The surface we are looking at belongs to the bacteriocin aureocin A53, from Paenibacillus. It is mostly helical: a stretch at the start of the chain, where alanines and isoleucines lie among lysines, and a neighbouring patch of tryptophan, valine and threonine. An 84-residue minibinder covers it, mainly with its first and third helices.

Here is the target: MIAKIIAYIIKYGSKAWDVIKVAIGSAWSSFKAAWDAGVWKATQWLVERSVYVEIIYEALKAVFGDN

And here is the starting binder: SPEEDALERIIDALLNVDEGNRDQLLSIARDTLSLARVTSDSDILRKLTTVINTVGIIAGMNGLLNRELTSVIEEAMRILKEKQ

Predicted complex (target, then binder):
């Protein structure tokens, strides 16, 4: 799931962040800060908050499709 | 452009990856290396850097690193750092 979330963000840019913001609300800004610090920080953020991994993945998949 | 088409294929491969499949991760790493060698586009270089770092992290988390995969990842990272 984590690699797919990263790929959605790379592919869809700001559109992916719009989806993430809706999906996790105020938590989105801390995830964005981790992403801006580097993909290893973004991965660590997701590993530490596993409930958000499923929420973010399902939201991105619902909007952009499953591959 | 051919470089943007190549980048799109790499990102799509990552989106479809089976994270436990070393051969898929190696294929993504090799394609990333090949594009990194030829591109000077700063946006493409930035996205390739994210891709190769993601491949390295996923391979490490799943115990998939071997000599070949590590070598390809390290060479891609070296080129991407040099150009940025």
């Amino acid at each position: 799931m984590i690699a797919k979330i990263i790929a959605y963000i790379i592919k869809y840019g700001s559109k992916a962040w719009d989806v993430i913001k809706v999906a996790i609300g105020s938590a989105w800004s801390s995830f964005k800060a981790a992403w801006d610090a580097g993909v290893w920080k973004a991965t660590q953020w997701l590993v530490e908050r596993s409930v958000y991994v499923e929420i973010i993945y399902e939201a991105l998949k619902a909007v952009f499709g499953d591959n | 452009s051919p470089e943007e088409d190549a980048l799109e294929r790499i990102i799509d491969a990552l989106l479809n990856v089976d994270e436990g499949n070393r051969d898929q991760l190696l294929s993504i790493a090799r394609d990333t290396l090949s594009l990194a060698r030829v591109t000077s586009d700063s946006d493409i270089l930035r996205k390739l850097t994210t891709v190769i770092n993601t491949v390295g992290i996923i391979a490490g988390m799943n115990g998939l690193l071997n000599r070949e995969l590590t070598s390809v990842i390290e060479e891609a990272m070296r080129i991407l750092k040099e150009k940025q």

All the structures and effects that follow are predictions from a model, and none has been checked by experiment. At each step a script edits the best design so far, which we will call the parent sequence, and we compare the result with that parent.

## Step 1: I11W and I57L

We begin with an edit on each contact helix. The binder's Ile11, in helix 1, rests against the target's Ile10 and Lys11, while its Ile57, in helix 3, lies across the target's Val39, Trp40 and Thr43. The variant is predicted to bind much more weakly, and we drop it. It cannot be placed reliably on the target. Tryptophan may be too bulky here, but we cannot separate its effect from the leucine's.

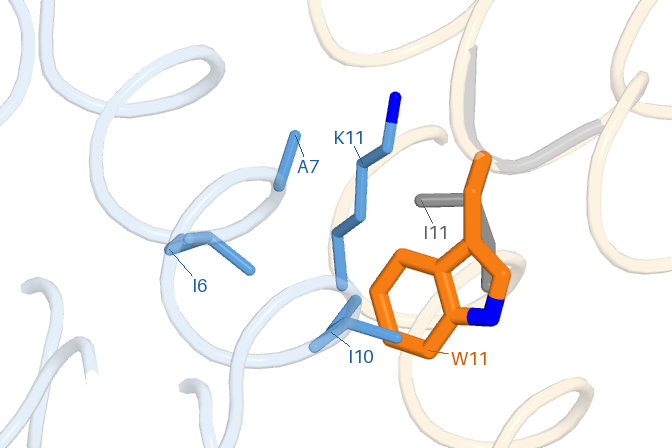
I11W is overlaid on the parent's pose, with the old side chain in gray, the new one in orange, and target Ile6, Ala7, Ile10 and Lys11 in blue. Only one of the repeated predictions is pictured each time, with dashes for its possible hydrogen bonds; the description keeps to bonds found in a majority of the models.

## Step 2: I11V and M77K

Now the same Ile11 shrinks to valine, and Met77, in binder helix 4 with no lasting target contact, becomes lysine. This pair outperforms the parent sequence in silico, so both edits are carried forward. Val11 still meets the target's Ile10 and Lys11 and also touches Ala7. The smaller branched side chain may let the helices settle together, though Lys77 could contribute indirectly.

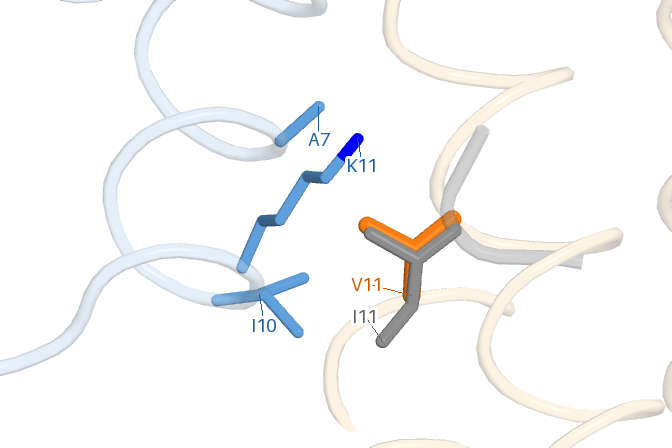
I11V is shown beside target Ala7, Ile10 and Lys11.

## Step 3: E19Y

The binder's Glu19 sits in a loop, where it hydrogen-bonds to the backbone of the target's Met1, Ile2 and Ala3 and leans on Ala3. Tyrosine here is predicted to weaken binding greatly, so glutamate stays. Tyr19 keeps the same contacts, which therefore do not explain the loss. One possibility is charge: the start of a helix carries a partial positive charge, which suits a carboxylate better than a neutral ring.

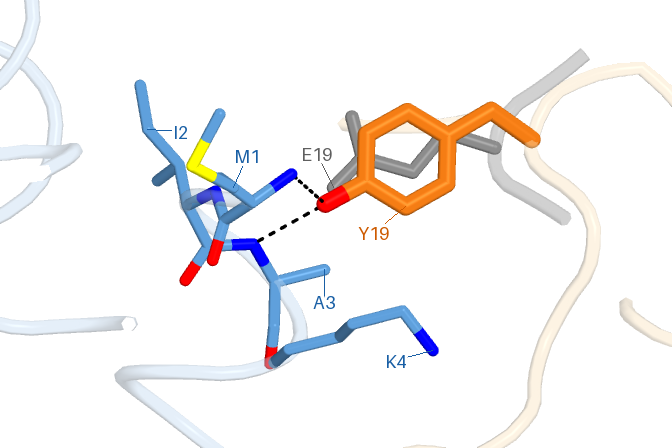
E19Y appears with target Met1, Ile2, Ala3 and Lys4.

## Step 4: V11I and I58Y

The binder's Val11, against target Ala7, Ile10 and Lys11, returns to isoleucine, and its Ile58, against target Ala3, becomes tyrosine. The result underperforms in silico and is set aside. Ile11 loses Ala7, and although Tyr58 still touches Ala3, the binder's Glu19 loses its hold on target Ile2 and Ala3. Perhaps the ring crowds that corner, but either edit could be responsible.

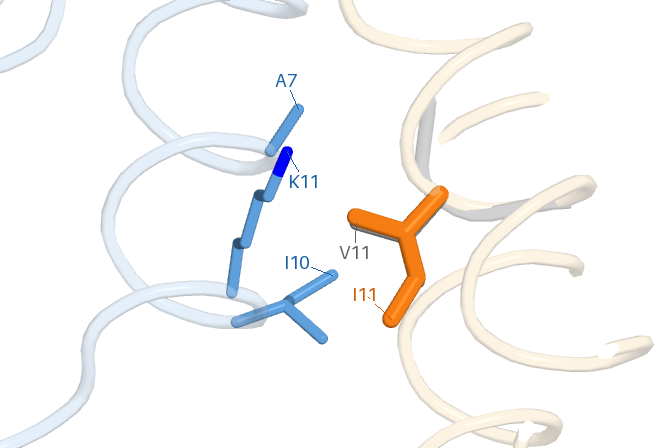
V11I is drawn against target Ala7, Ile10 and Lys11.

## Step 5: E19D and I58F

Here we shorten the binder's Glu19, which holds the target's first three residues, and put phenylalanine in place of its Ile58, next to target Ala3. The variant is predicted to bind more weakly, and the parent sequence stands. Phe58 keeps the Ala3 contact, but Asp19 has no stable partner. Aspartate has the same charge with one carbon less, so it probably lacks the reach, although the new ring may also play a part.

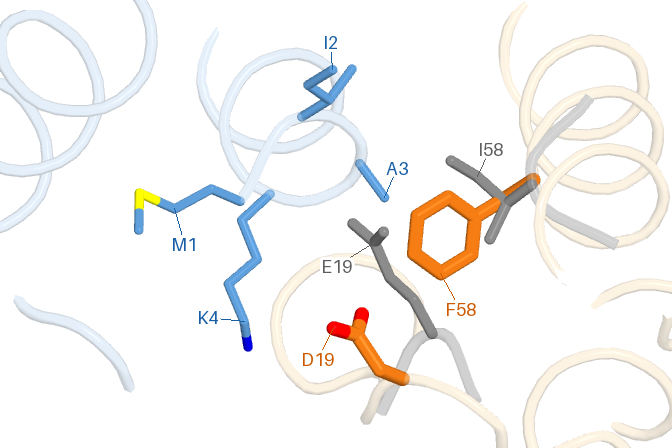
E19D and I58F are shown near target Met1, Ile2, Ala3 and Lys4.

## Step 6: I57Y

This step changes only the binder's Ile57, which spans the target's Val39, Trp40 and Thr43. Tyrosine is predicted to weaken binding and is not kept. Tyr57 touches Thr43 alone, giving up both hydrophobic partners. A larger side chain need not cover more surface, and a long, flat ring apparently fits this patch less well than compact isoleucine.

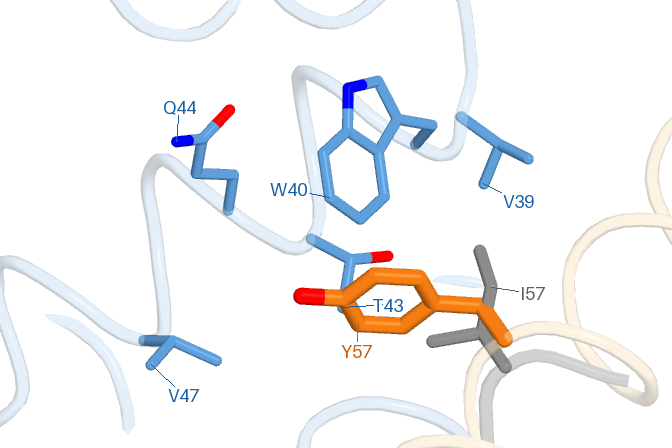
I57Y appears with target Val39, Trp40, Thr43, Gln44 and Val47.

## Step 7: D12E and K47F

The binder's Asp12, which forms a salt bridge with target Lys11, lengthens to glutamate. Its Lys47, in helix 3 against target Ile10, becomes phenylalanine. Together they underperform by a wide margin in silico, and we keep neither. No dependable bound arrangement emerges, so we cannot tell whether the longer acid, the ring or the lost positive charge is at fault.

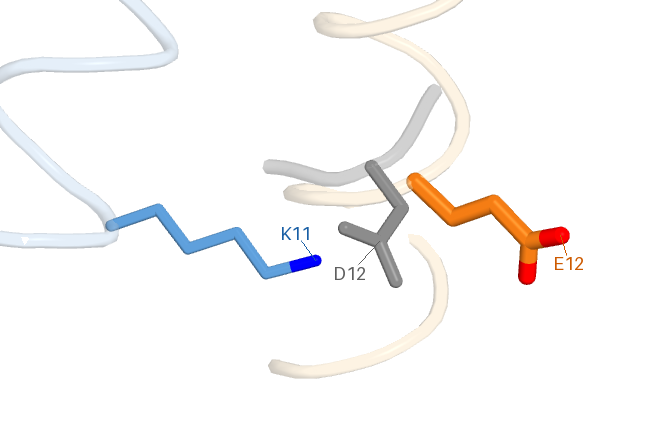
D12E is superimposed on the parent's pose beside target Lys11.

## Step 8: V11I and L15E

The binder's Val11 again becomes isoleucine, and its Leu15, a turn further along, becomes glutamate. That leucine nestles against the target's Lys4, Ala7 and Tyr8, and its backbone hydrogen-bonds to Lys4. This variant is predicted to bind far more weakly and is discarded.

Ile11 keeps the valine's contacts this time. Glu15 even gains a hydrogen bond to target Tyr8 and a salt bridge with Lys11, but it no longer packs against Lys4, and the binder's Thr54 loses target Ala3. The new polar bonds may not repay the cost of pulling a charge out of water, though the glutamate is not tested alone.

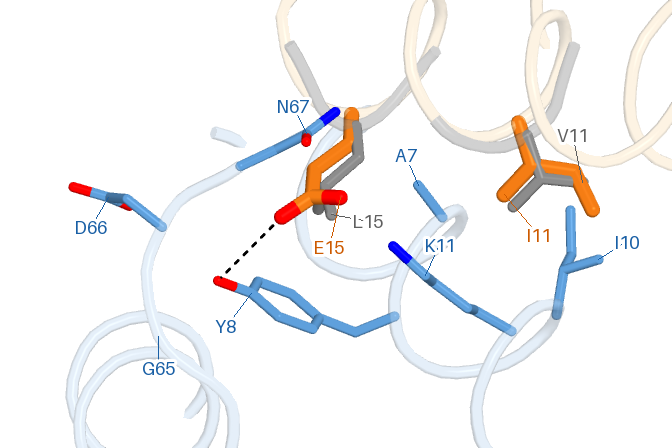
L15E and V11I are shown with target residues including Ala7, Tyr8, Ile10 and Lys11.

## Step 9: V11R, D12L and E19I

Three binder positions switch chemical character. Val11, against target Ala7, Ile10 and Lys11, gains a positive charge. Asp12, paired with target Lys11, and Glu19, bonded to the start of the target chain, both turn hydrophobic. The combination is predicted to weaken binding sharply, and we leave it behind. There is no trustworthy complex to inspect. Plausibly, arginine repels Lys11 while the other two side chains can no longer make polar bonds.

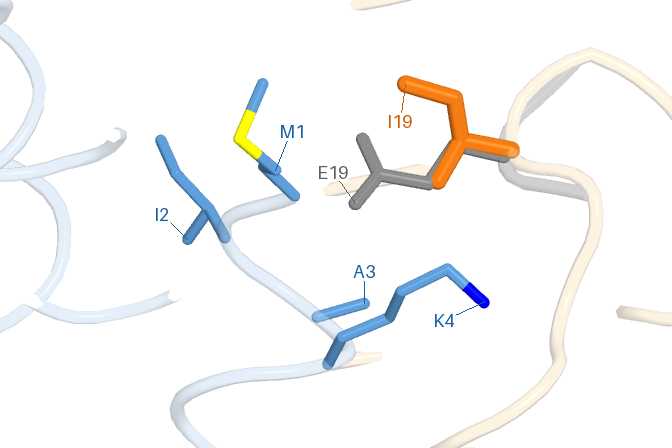
E19I is laid onto the parent's pose near target Met1, Ile2, Ala3 and Lys4.

## Step 10: K47Y

We return to the binder's Lys47, beside target Ile10, and change it alone to tyrosine. The edit underperforms heavily in silico, so lysine remains. Tyr47 still touches Ile10, but the binder's nearby Thr50 loses target Trp35. A rigid ring may disturb packing that a flexible lysine allows, which would also fit the result with phenylalanine in step 7. The missing charge could matter in both cases too.

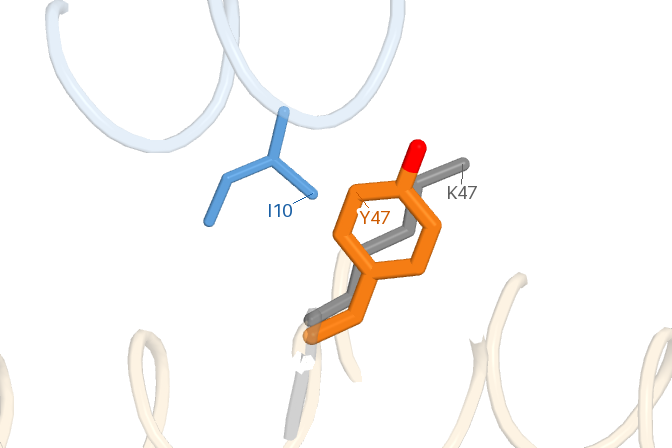
K47Y is drawn next to target Ile10.

## Step 11: L15A

Now the binder's Leu15, lying against target Lys4, Ala7 and Tyr8, is trimmed to alanine. The variant is predicted to bind much more weakly, and we keep the leucine. The backbone hydrogen bond to Lys4 survives, but the side-chain packing disappears. Elsewhere, binder Val11 loses target Lys11, and binder Thr54 loses target Ala3. This suggests that leucine both fills its own site and helps seat the two contact helices.

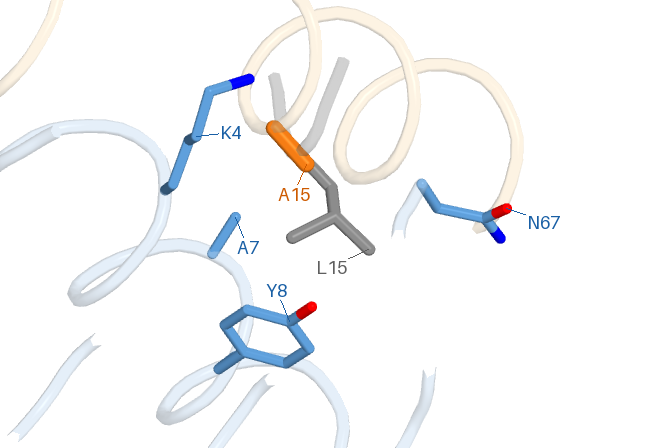
L15A appears beside target Lys4, Ala7, Tyr8 and Asn67.

## Step 12: E4A

The binder's Glu4, early in helix 1, has no regular contact with the target and here becomes alanine. The edit is predicted to strengthen binding and joins the parent sequence. Ala4 has no such contact either, so the interface offers no explanation. Alanine favors helices, and removing a charge from this acidic stretch may steady the binder itself.

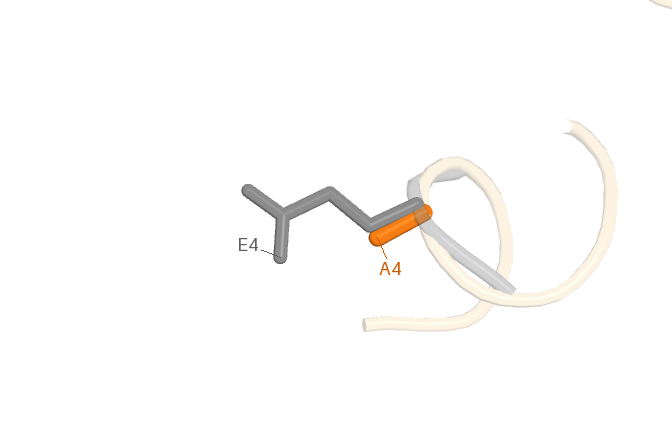
E4A is shown with no target residue close enough to draw.

## Step 13: A4E, L15A and N53D

This step restores the binder's Glu4, again trims its Leu15 where it meets target Lys4, Ala7 and Tyr8, and turns its Asn53, against target Val39, into aspartate. The trio underperforms in silico and is not adopted. Asp53 keeps Val39, while Ala15 shows the same local and more distant losses as in step 11. The missing leucine is the likeliest cause, and undoing E4A may contribute.

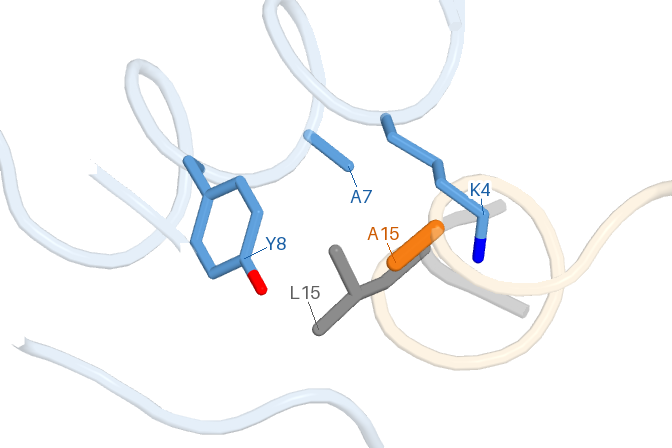
L15A is pictured with target Lys4, Ala7 and Tyr8.

## Step 14: S42P

Ser42 lies near the start of binder helix 3, without a persistent target contact. With proline there, the design is predicted to bind more weakly, so serine stays. Pro42 does not engage the target either, and the contacts leave the result unexplained. Proline restricts the backbone and lacks an amide hydrogen, so it may alter how this helix begins.

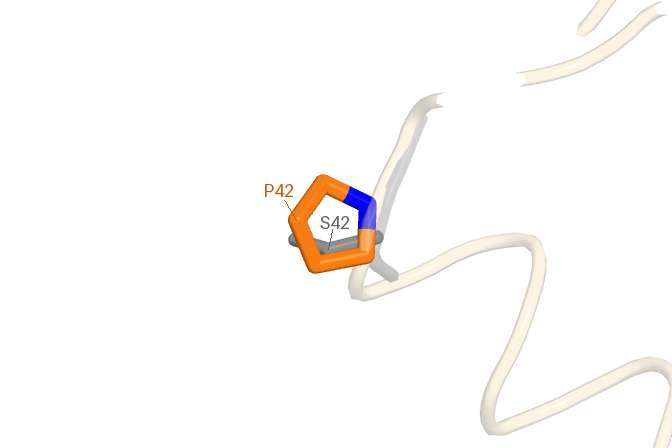
S42P is shown without any target residue in drawing range.

## Step 15: L14Y, E19M and I57Y

Tyrosines replace the binder's Leu14, which touches target Ala7, and its Ile57, which covers target Val39, Trp40 and Thr43. Methionine replaces its Glu19 at the start of the target chain. This variant strongly underperforms in silico and goes no further. Its position on the target is too uncertain to read contacts from. I57Y is already unfavorable alone, and losing the glutamate probably adds to that, but we cannot judge Tyr14 separately.

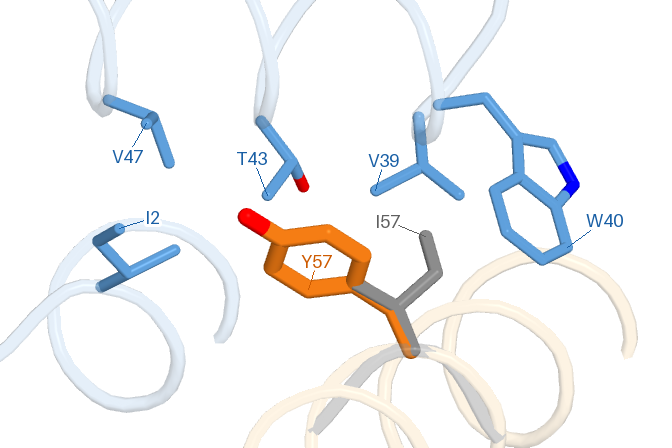
I57Y is overlaid on the parent's pose with target Ile2, Val39, Trp40, Thr43 and Val47.

## Step 16: N53D, I58V and V72T

The binder's Asn53, on target Val39, becomes aspartate, and its Ile58, on target Ala3, becomes valine. Its Val72, in helix 4 with no sustained target contact, becomes threonine. Predicted binding is essentially unchanged, and the parent sequence is retained. Asp53 still meets Val39, Val58 only grazes Ala3, and Thr72 gains no partner. These modest changes of shape seem tolerated, unless their effects cancel.

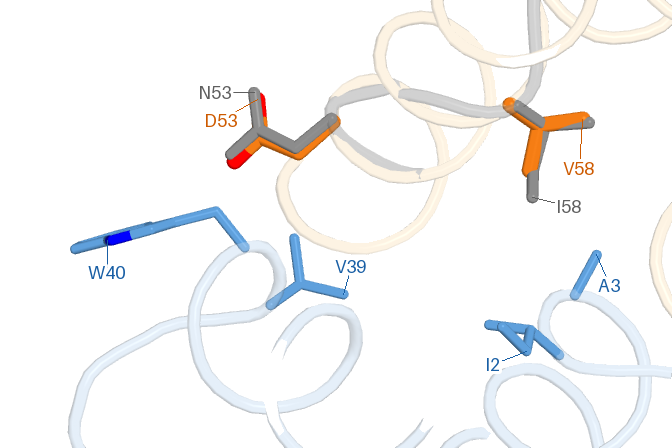
I58V and N53D appear with target Ile2, Ala3, Val39 and Trp40.

## Step 17: E3D, L25F and N53D

The binder's Asn53, beside target Val39, again becomes aspartate. Its Glu3 in helix 1 also becomes aspartate and its Leu25 in helix 2 becomes phenylalanine, both at sites without consistent target contact. This design is predicted to bind more tightly, and all three edits are kept. Asp53 stays against Val39, and the other two still have no target partner, so these contacts do not account for the gain. It may come from the binder's internal packing, or from added negative charge facing a lysine-rich target.

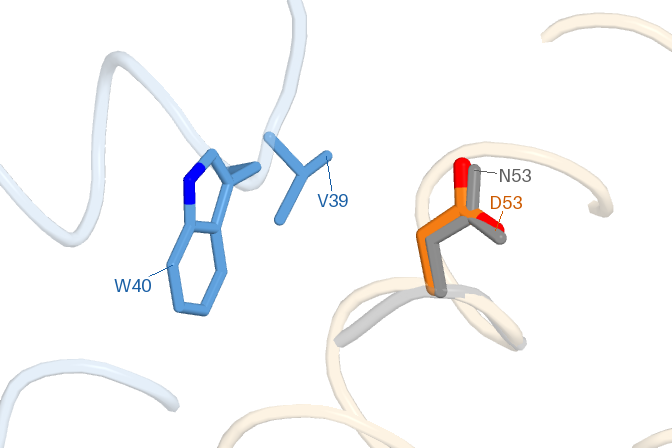
N53D is drawn beside target Val39 and Trp40.

## What the predictions favor

The best design overall is this one: SPDADALERIVDALLNVDEGNRDQFLSIARDTLSLARVTSDSDILRKLTTVIDTVGIIAGMNGLLNRELTSVIEEAKRILKEKQ

It carries E3D, E4A, I11V, L25F, N53D and M77K, and it is predicted to bind far more tightly than the starting binder, with a confidently modelled interface. Of those edits, only I11V and N53D touch the target, so positions outside the interface deserve attention too.

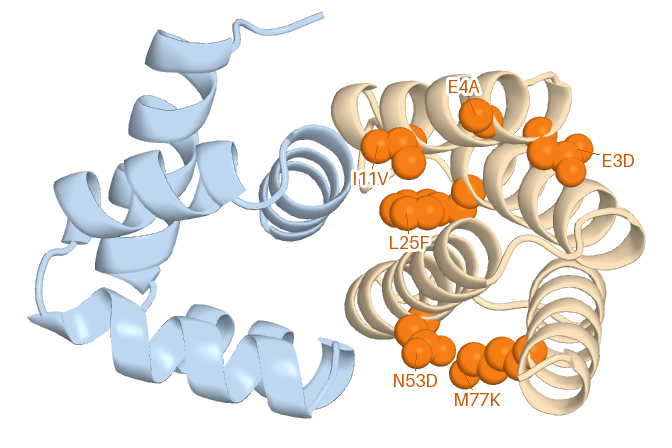
The whole final complex shows the target in pale blue and the binder in pale orange, with side chains that differ from the start as orange spheres.

So what does this target want? Along binder helix 1, the predictions favor aliphatic side chains: a compact Val11 against target Ala7, Ile10 and Lys11, and above all a full-sized Leu15 against target Lys4, Ala7 and Tyr8. The binder also keeps Leu14 and the Asp12 salt bridge, though neither is tested alone. Just beyond, its Asn16 and the backbone of its Val17 hydrogen-bond to target Asn67 and Lys4 respectively, and position 19 does best as glutamate, an acid long enough to reach the start of the target chain.

Along binder helix 3, they favor a flexible Lys47 on target Ile10 and a branched Ile57 across target Val39, Trp40 and Thr43. The binder's Thr50, Thr54 and Ile58 complete the packing, and position 53 appears to accept asparagine or aspartate.

The predictions argue against shrinking or charging binder Leu15, replacing Glu19, or putting proline at position 42. They also warn against aromatic bulk at the interface: every variant that puts a new ring at a contact position underperforms in silico, with the clearest evidence at binder positions 19, 47 and 57, where tyrosine is tried alone.